# Single-residue swaps in a minibinder against CutA

The target was the divalent-cation tolerance protein CutA from Flexivirga.

Target sequence: MPAIVEHVVKSRLAAAGHMAHIESTYWWDGQLEHQPEVRATFNTTPAMFDAIQAEVTRLHPYETPSIVAVPLHGASEQYVHWLTDEIRR

Starting binder sequence: SNSFFGEDDGGLAQLQFYASAEEFDDPDGRRLTATLADARAAGFPDETIDAIRDAWREARAARKEQQ

In silico complex, binder last:
Amino acid sequence: MPAIVEHVVKSRLAAAGHMAHIESTYWWDGQLEHQPEVRATFNTTPAMFDAIQAEVTRLHPYETPSIVAVPLHGASEQYVHWLTDEIRR
Amino acid sequence: SNSFFGEDDGGLAQLQFYASAEEFDDPDGRRLTATLADARAAGFPDETIDAIRDAWREARAARKEQQ
């Protein structure tokens, strides 16, 4: 298990972390690239964005890619309660 | 009060970090990451962790250029 995901969750910066192997297509230096990547995903709050970005940047052994945030416009009350409780500890 | 990205009413977010699969699956990179995470948990300052990571990056780049 990648140590970055474990560290972020153990530090209570996110309630959960997930990893997926993906295939990405994007423009780079005028060429269309198709590259295998890994996406790490953290379920958290917007307040933790800067802290998670700092830890990922600091612990990542290679040049750090951008970290993006996707707001969640809905979640069950039980899920919200669980998530916020886990990151408050 | 917190905004939606730091605002009131406890908005939720999913943060996504992307890395090359080659780099992410590299055993040496994973070992360094675990070492830095342990050092962070032990209270080592940011500057020390950054220096170790940067030194590793430099050494790895030199090895790749020889291949």

Nothing was measured in a laboratory: the structures and the effect of each swap were all computed predictions.

## 1. T33D

In helix 2 of the starting binder, the first template, T33D replaced a threonine that touched target A3 and I4 and hydrogen-bonded to the backbone of target L59. Put simply, the swap was predicted to make the binder stick far less tightly. No reliable pose emerged, possibly because a carboxylate was costly to bury beside nonpolar side chains. T33 was retained.

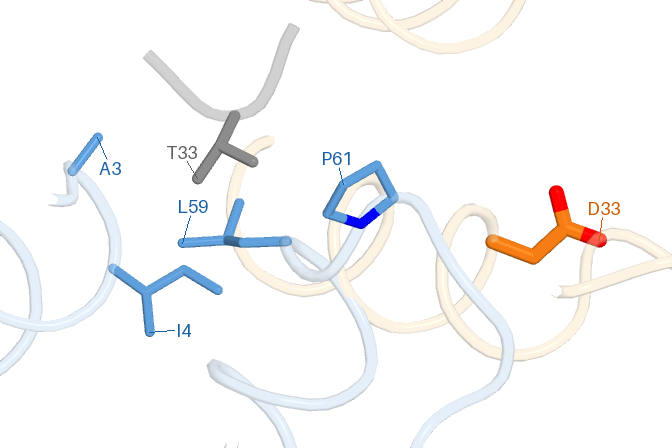
T33D overlaid on the template's pose, with the old side chain in gray, the new one in orange and target A3, I4, L59 and P61 in blue. Dashes in these pictures mark polar contacts in a single prediction; the text follows the consensus of the predictions, so the two can differ.

## 2. A19Q

A19Q lengthened a residue in the binder's strand whose only contact was a backbone hydrogen bond with target V38. Benchmarked against the template, the variant ranked higher for predicted binding and became the new template. Q19 kept that bond and reached target M1, suggesting that it covered surface beyond alanine's range, although several contacts elsewhere also changed.

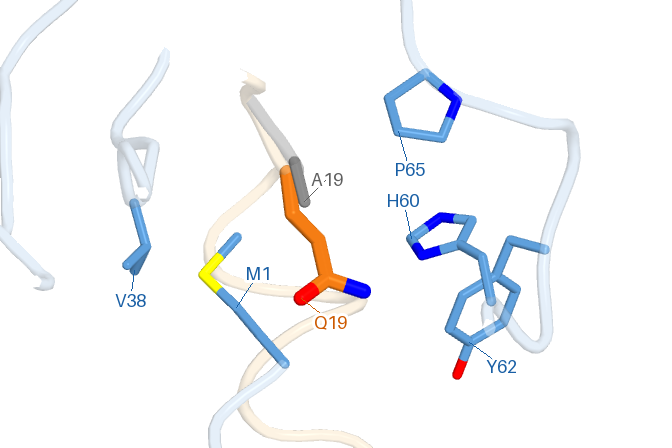
A19Q with target M1, V38, H60, Y62 and P65.

## 3. L32Y

L32Y put an aromatic ring in binder helix 2, where leucine had rested against target P61. The prediction was that this probably left the binder holding the target far less tightly. Y32 found no stable partner, the pose shifted and contacts along the binder's strand were rearranged. The ring may have been too bulky for the site, and L32 stayed.

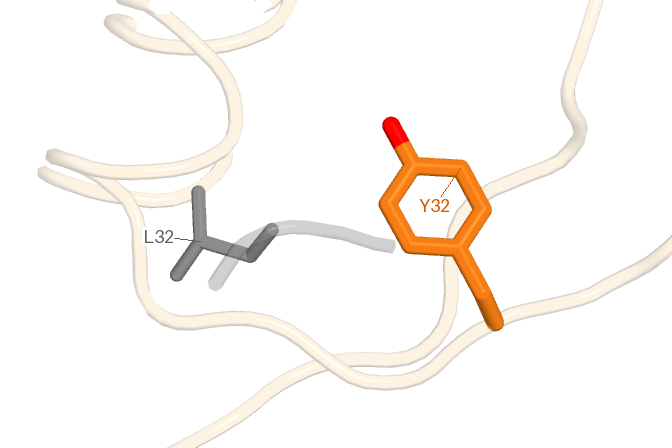
L32Y, with the earlier binder overlaid on the variant's pose.

## 4. R53N

R53N shortened an arginine in binder helix 3 that lay against target R58 and hydrogen-bonded to the backbone of target T57 and R58. After the swap, the binder was expected to bind far more loosely, so R53 remained. The variant could not be placed with confidence. Asparagine can donate hydrogen bonds, but presumably could not span the distance to the target backbone.

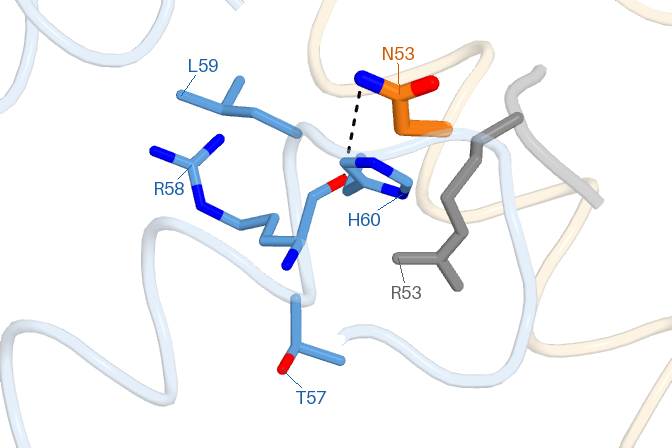
R53N with target T57, R58, L59 and H60.

## 5. R57P

Also in binder helix 3, R57P replaced an arginine that touched target P61 and hydrogen-bonded to the backbone of target H60, P61 and Y62. What the swap did, basically, was sharply reduce predicted binding, and it was discarded. No dependable pose was obtained. Proline cannot donate those bonds and may also have distorted the helix; the two effects could not be separated.

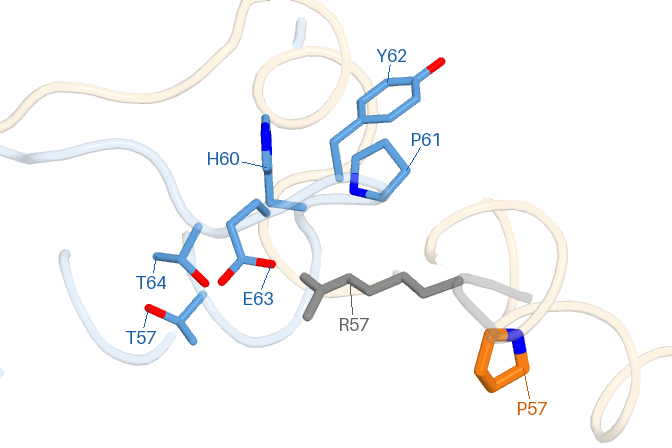
R57P overlaid on the template's pose, near target H60, P61 and Y62.

## 6. R53H

R53H placed histidine at the binder helix 3 position where arginine bonded to the backbone of target T57 and R58. In short, the modelled binder stuck far less tightly, and the template was unchanged. Its placement on the target was uncertain. Together with R53N, this suggested that a polar side chain was insufficient without arginine's reach or positive charge.

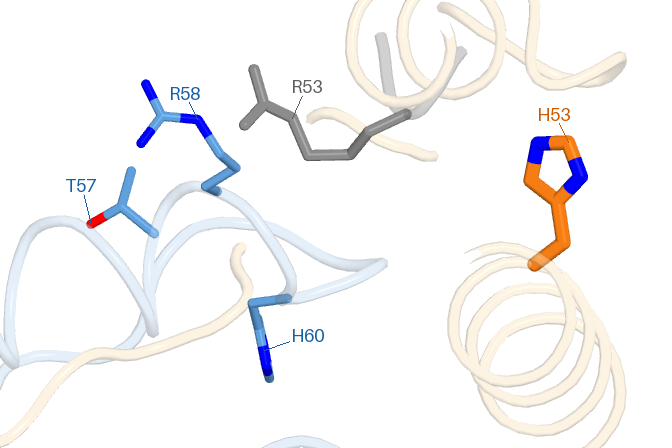
R53H overlaid on the template's pose, near target T57, R58 and H60.

## 7. F17Y

F17Y added a hydroxyl to a binder strand residue that contacted target M1, A40, F42, V56, P65 and I67 and paired with the backbone of target A40. Compared with the template, the variant ranked higher for computed binding and was carried forward. Y17 had the same partners, so the contacts did not explain the gain.

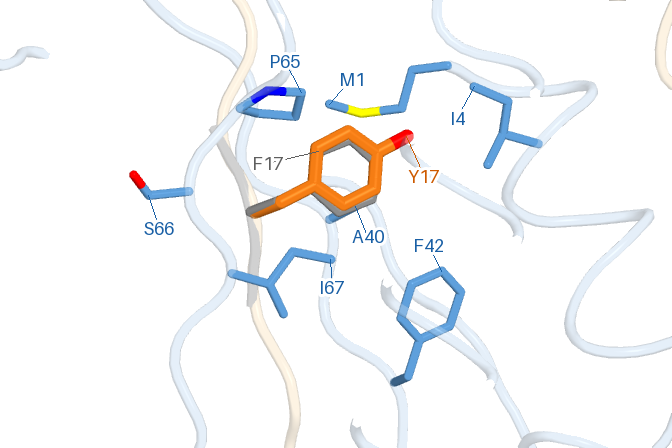
F17Y among target M1, I4, A40, F42, P65 and I67.

## 8. L12V

In the loop before the binder's strand, L12V shortened a leucine that touched target L72, Y79, V80 and L83. According to the prediction, this probably left the binder far less tightly bound, and L12 was kept. V12 retained a backbone bond to target L72 and contact with L72 and L83, but lost target Y79 and V80. Reduced nonpolar coverage may have mattered in this template.

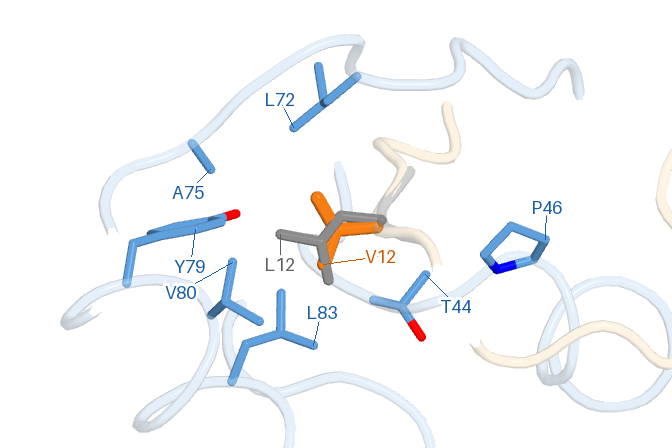
L12V with target L72, Y79, V80 and L83.

## 9. L15I

L15I moved the side-chain branch of a binder strand residue that sat among target F42, T44, F49, I52, I67 and A69. After this swap, the binder was predicted to bind tighter, and it became the template. I15 kept its backbone bond to target F42 and packed against all the same residues except F42, while binder Y17 gained target I4. Isoleucine's preference for strands, or a subtly better fit, may have helped.

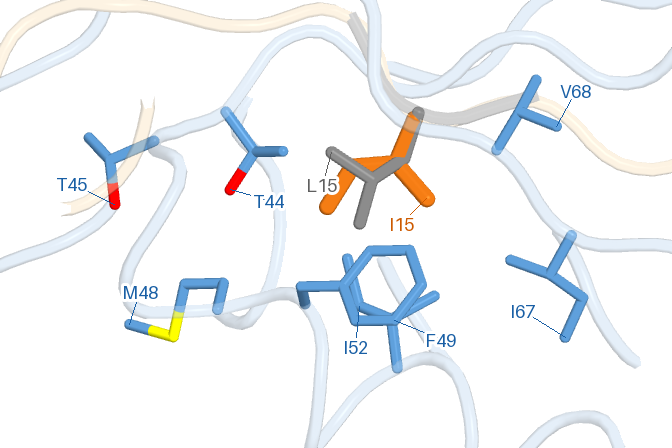
L15I among target T44, F49, I52 and I67.

## 10. D50F

D50F replaced an aspartate in binder helix 3 that formed a salt bridge with target R58. Its net effect was to leave predicted binding about as it was, so D50 stayed. F50 lay against target R58, while binder R53 lost its bond to that residue's backbone. The new packing may have roughly offset the lost polar interactions.

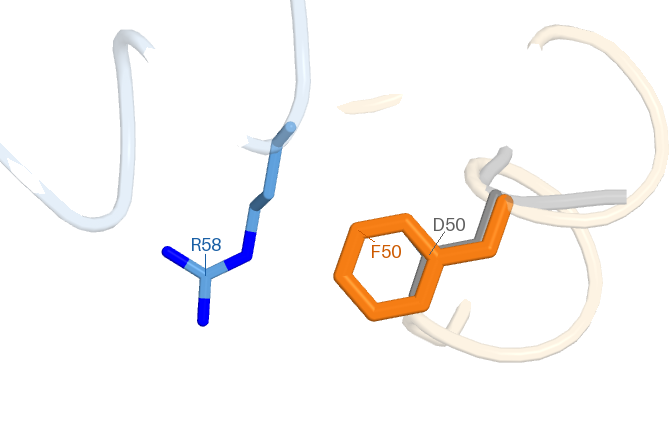
D50F beside target R58.

## 11. L12W

L12W enlarged the binder loop leucine, which now touched target L72, Y79 and L83. Put simply, the binder was predicted to stick far less tightly, and the swap was dropped. W12 kept target L72 and L83 and traded target Y79 for G74 and V80, while binder Q14, Q19 and R30 each lost a contact. Accommodating the large ring may have disturbed the wider interface.

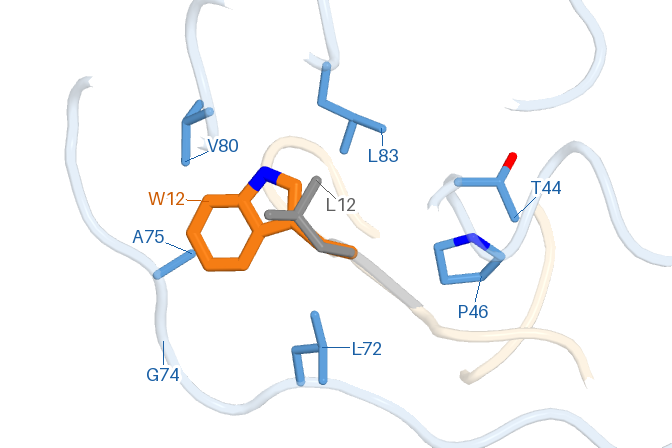
L12W with target L72, G74, V80 and L83.

## 12. L12V

L12V was tried again, now in the template carrying I15, where the loop leucine touched target L72, Y79 and L83. Against this template, the variant ranked about equally for predicted binding and was not adopted. V12 kept those partners and the backbone bond, and also reached target V80. The contrast with variant 8 suggested that valine was tolerated when the surrounding structure let it cover this patch.

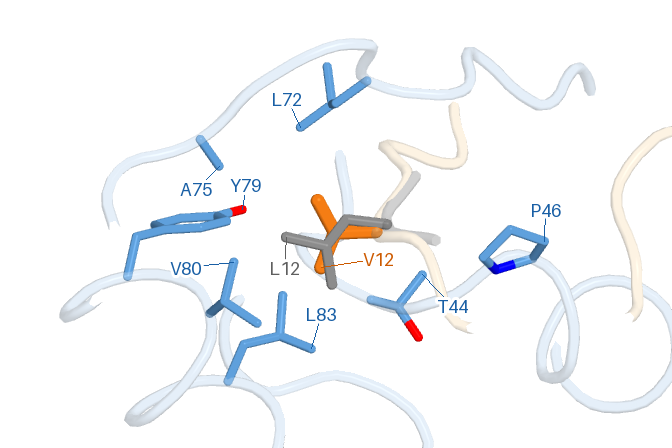
L12V in the I15 template, with target L72, Y79, V80 and L83.

## 13. I49Q

I49Q introduced a polar amide in binder helix 3, where isoleucine had leaned on target R58. As modelled, the swap probably left the binder holding on far less tightly, so I49 was retained. Q49 made no lasting contact, and binder R53 lost its bond to target T57, although binder T33 regained one to target L59. Isoleucine plausibly supported the hydrocarbon stem of target R58 in a way glutamine could not.

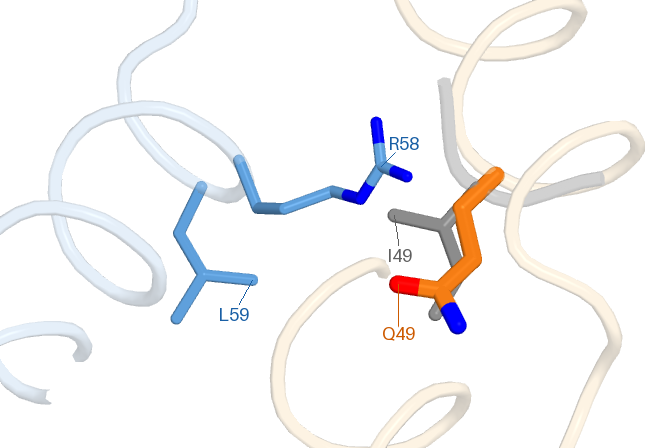
I49Q with target R58 and L59.

## 14. A41E

A41E added a negative charge at a position in binder helix 2 with no consistent target contact. After the swap, the binder was expected to bind much as before, and A41 stayed. E41 nevertheless touched and hydrogen-bonded to target H7 and formed a salt bridge with target K10. These interactions may only have repaid the cost of ordering the side chain and displacing its water.

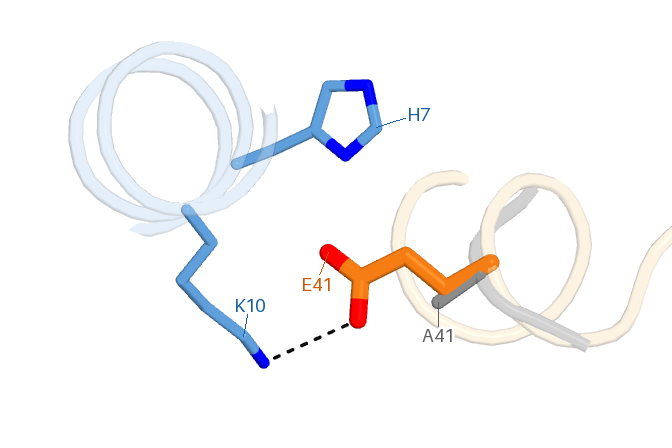
A41E with target H7 and K10.

## 15. A21I

In binder helix 1, A21I enlarged an alanine that sat against target P36 and shared a backbone hydrogen bond with it. What the swap did, in essence, was greatly reduce computed binding, and it was set aside. No trustworthy pose resulted. A branched side chain may not have fitted where the two backbones came so close.

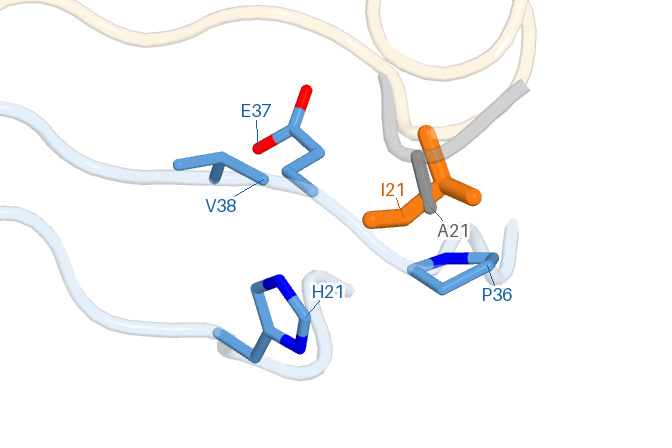
A21I with target H21, P36, E37 and V38.

## 16. E23Y

E23Y replaced a glutamate in binder helix 1 that rested on target Y62. In plain terms, the binder was predicted to stick far less tightly, so E23 was kept. Y23 touched target P61 and Y62, and binder Y18 gained target S66, but binder Q16 lost target T41 and binder Y17 lost target F42 and P65. The added contacts may have come at the expense of more valuable strand packing.

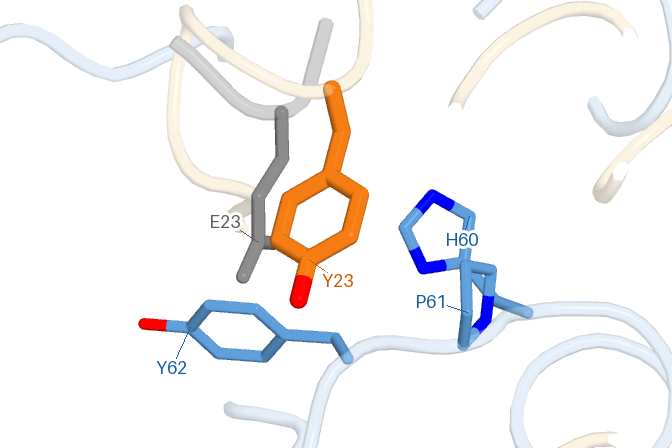
E23Y with target H60, P61 and Y62.

## 17. Q19L

Q19L put leucine in the binder's strand where glutamine touched target M1 and H60 and paired with the backbone of target V38. Benchmarked against the template, the variant ranked lower for predicted binding, and Q19 remained. L19 kept all of these contacts, so they did not explain the decline. Elsewhere, binder R30 lost target P2 and binder D50 gained packing against target R58. A long, polar side chain may have suited this site better than either alanine or leucine.

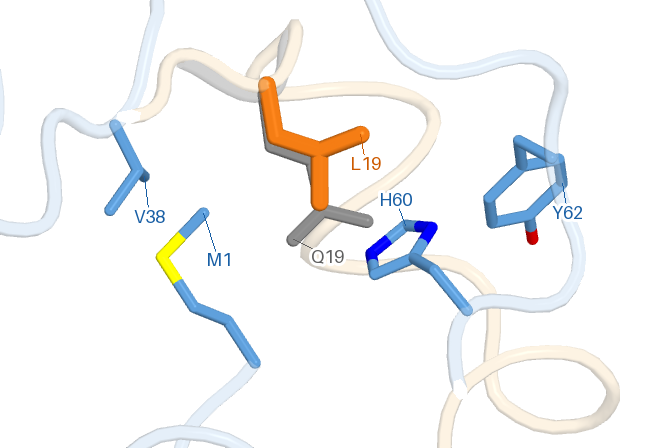
Q19L with target M1, V38, H60 and Y62.

## The best design and what the predictions favored

The best design carried A19Q, F17Y and L15I. It ranked far above the starting binder for predicted binding, and its interface was modelled with confidence.

Final binder sequence: SNSFFGEDDGGLAQIQYYQSAEEFDDPDGRRLTATLADARAAGFPDETIDAIRDAWREARAARKEQQ

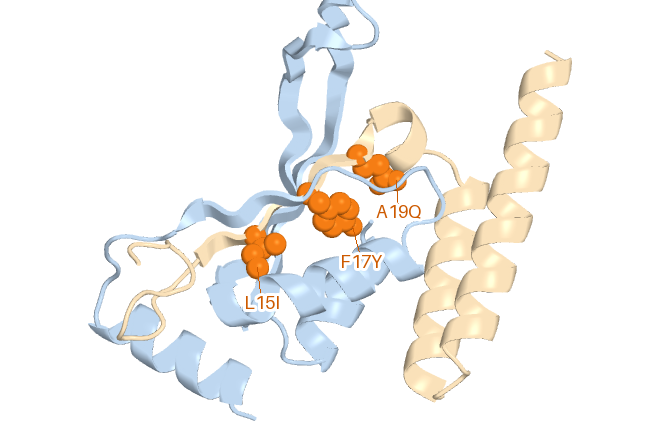
The final complex, with the target in pale blue, the binder in pale orange and the side chains changed by L15I, F17Y and A19Q as orange spheres.

The predictions favored a binder strand, residues 13 to 19, whose backbone paired with target V38, A40, F42 and T44 on one side and target V68 and V70 on the other. Every gain came from this strand: a branched, nonpolar isoleucine at 15, an aromatic tyrosine at 17 and a polar glutamine at 19. Just before it, binder position 12 was best served by a medium-sized nonpolar residue against target L72, Y79 and L83. Leucine was dependable, valine depended on the template, and tryptophan was disfavored.

The binder's helices gripped the target from T57 to Y62. Here the predictions favored arginines at binder positions 53 and 57 to reach the target backbone, and aliphatic side chains at 32 and 49 against target P61 and R58, respectively. They also favored keeping the binder's small A21, its E23 and its uncharged T33.

Extra contacts at binder positions 41 and 50 brought no predicted benefit. The binder changes to avoid, on these predictions, were added bulk at 21, 23 or 32, a negative charge at 33, a polar amide at 49, a shorter side chain at 53 and proline at 57.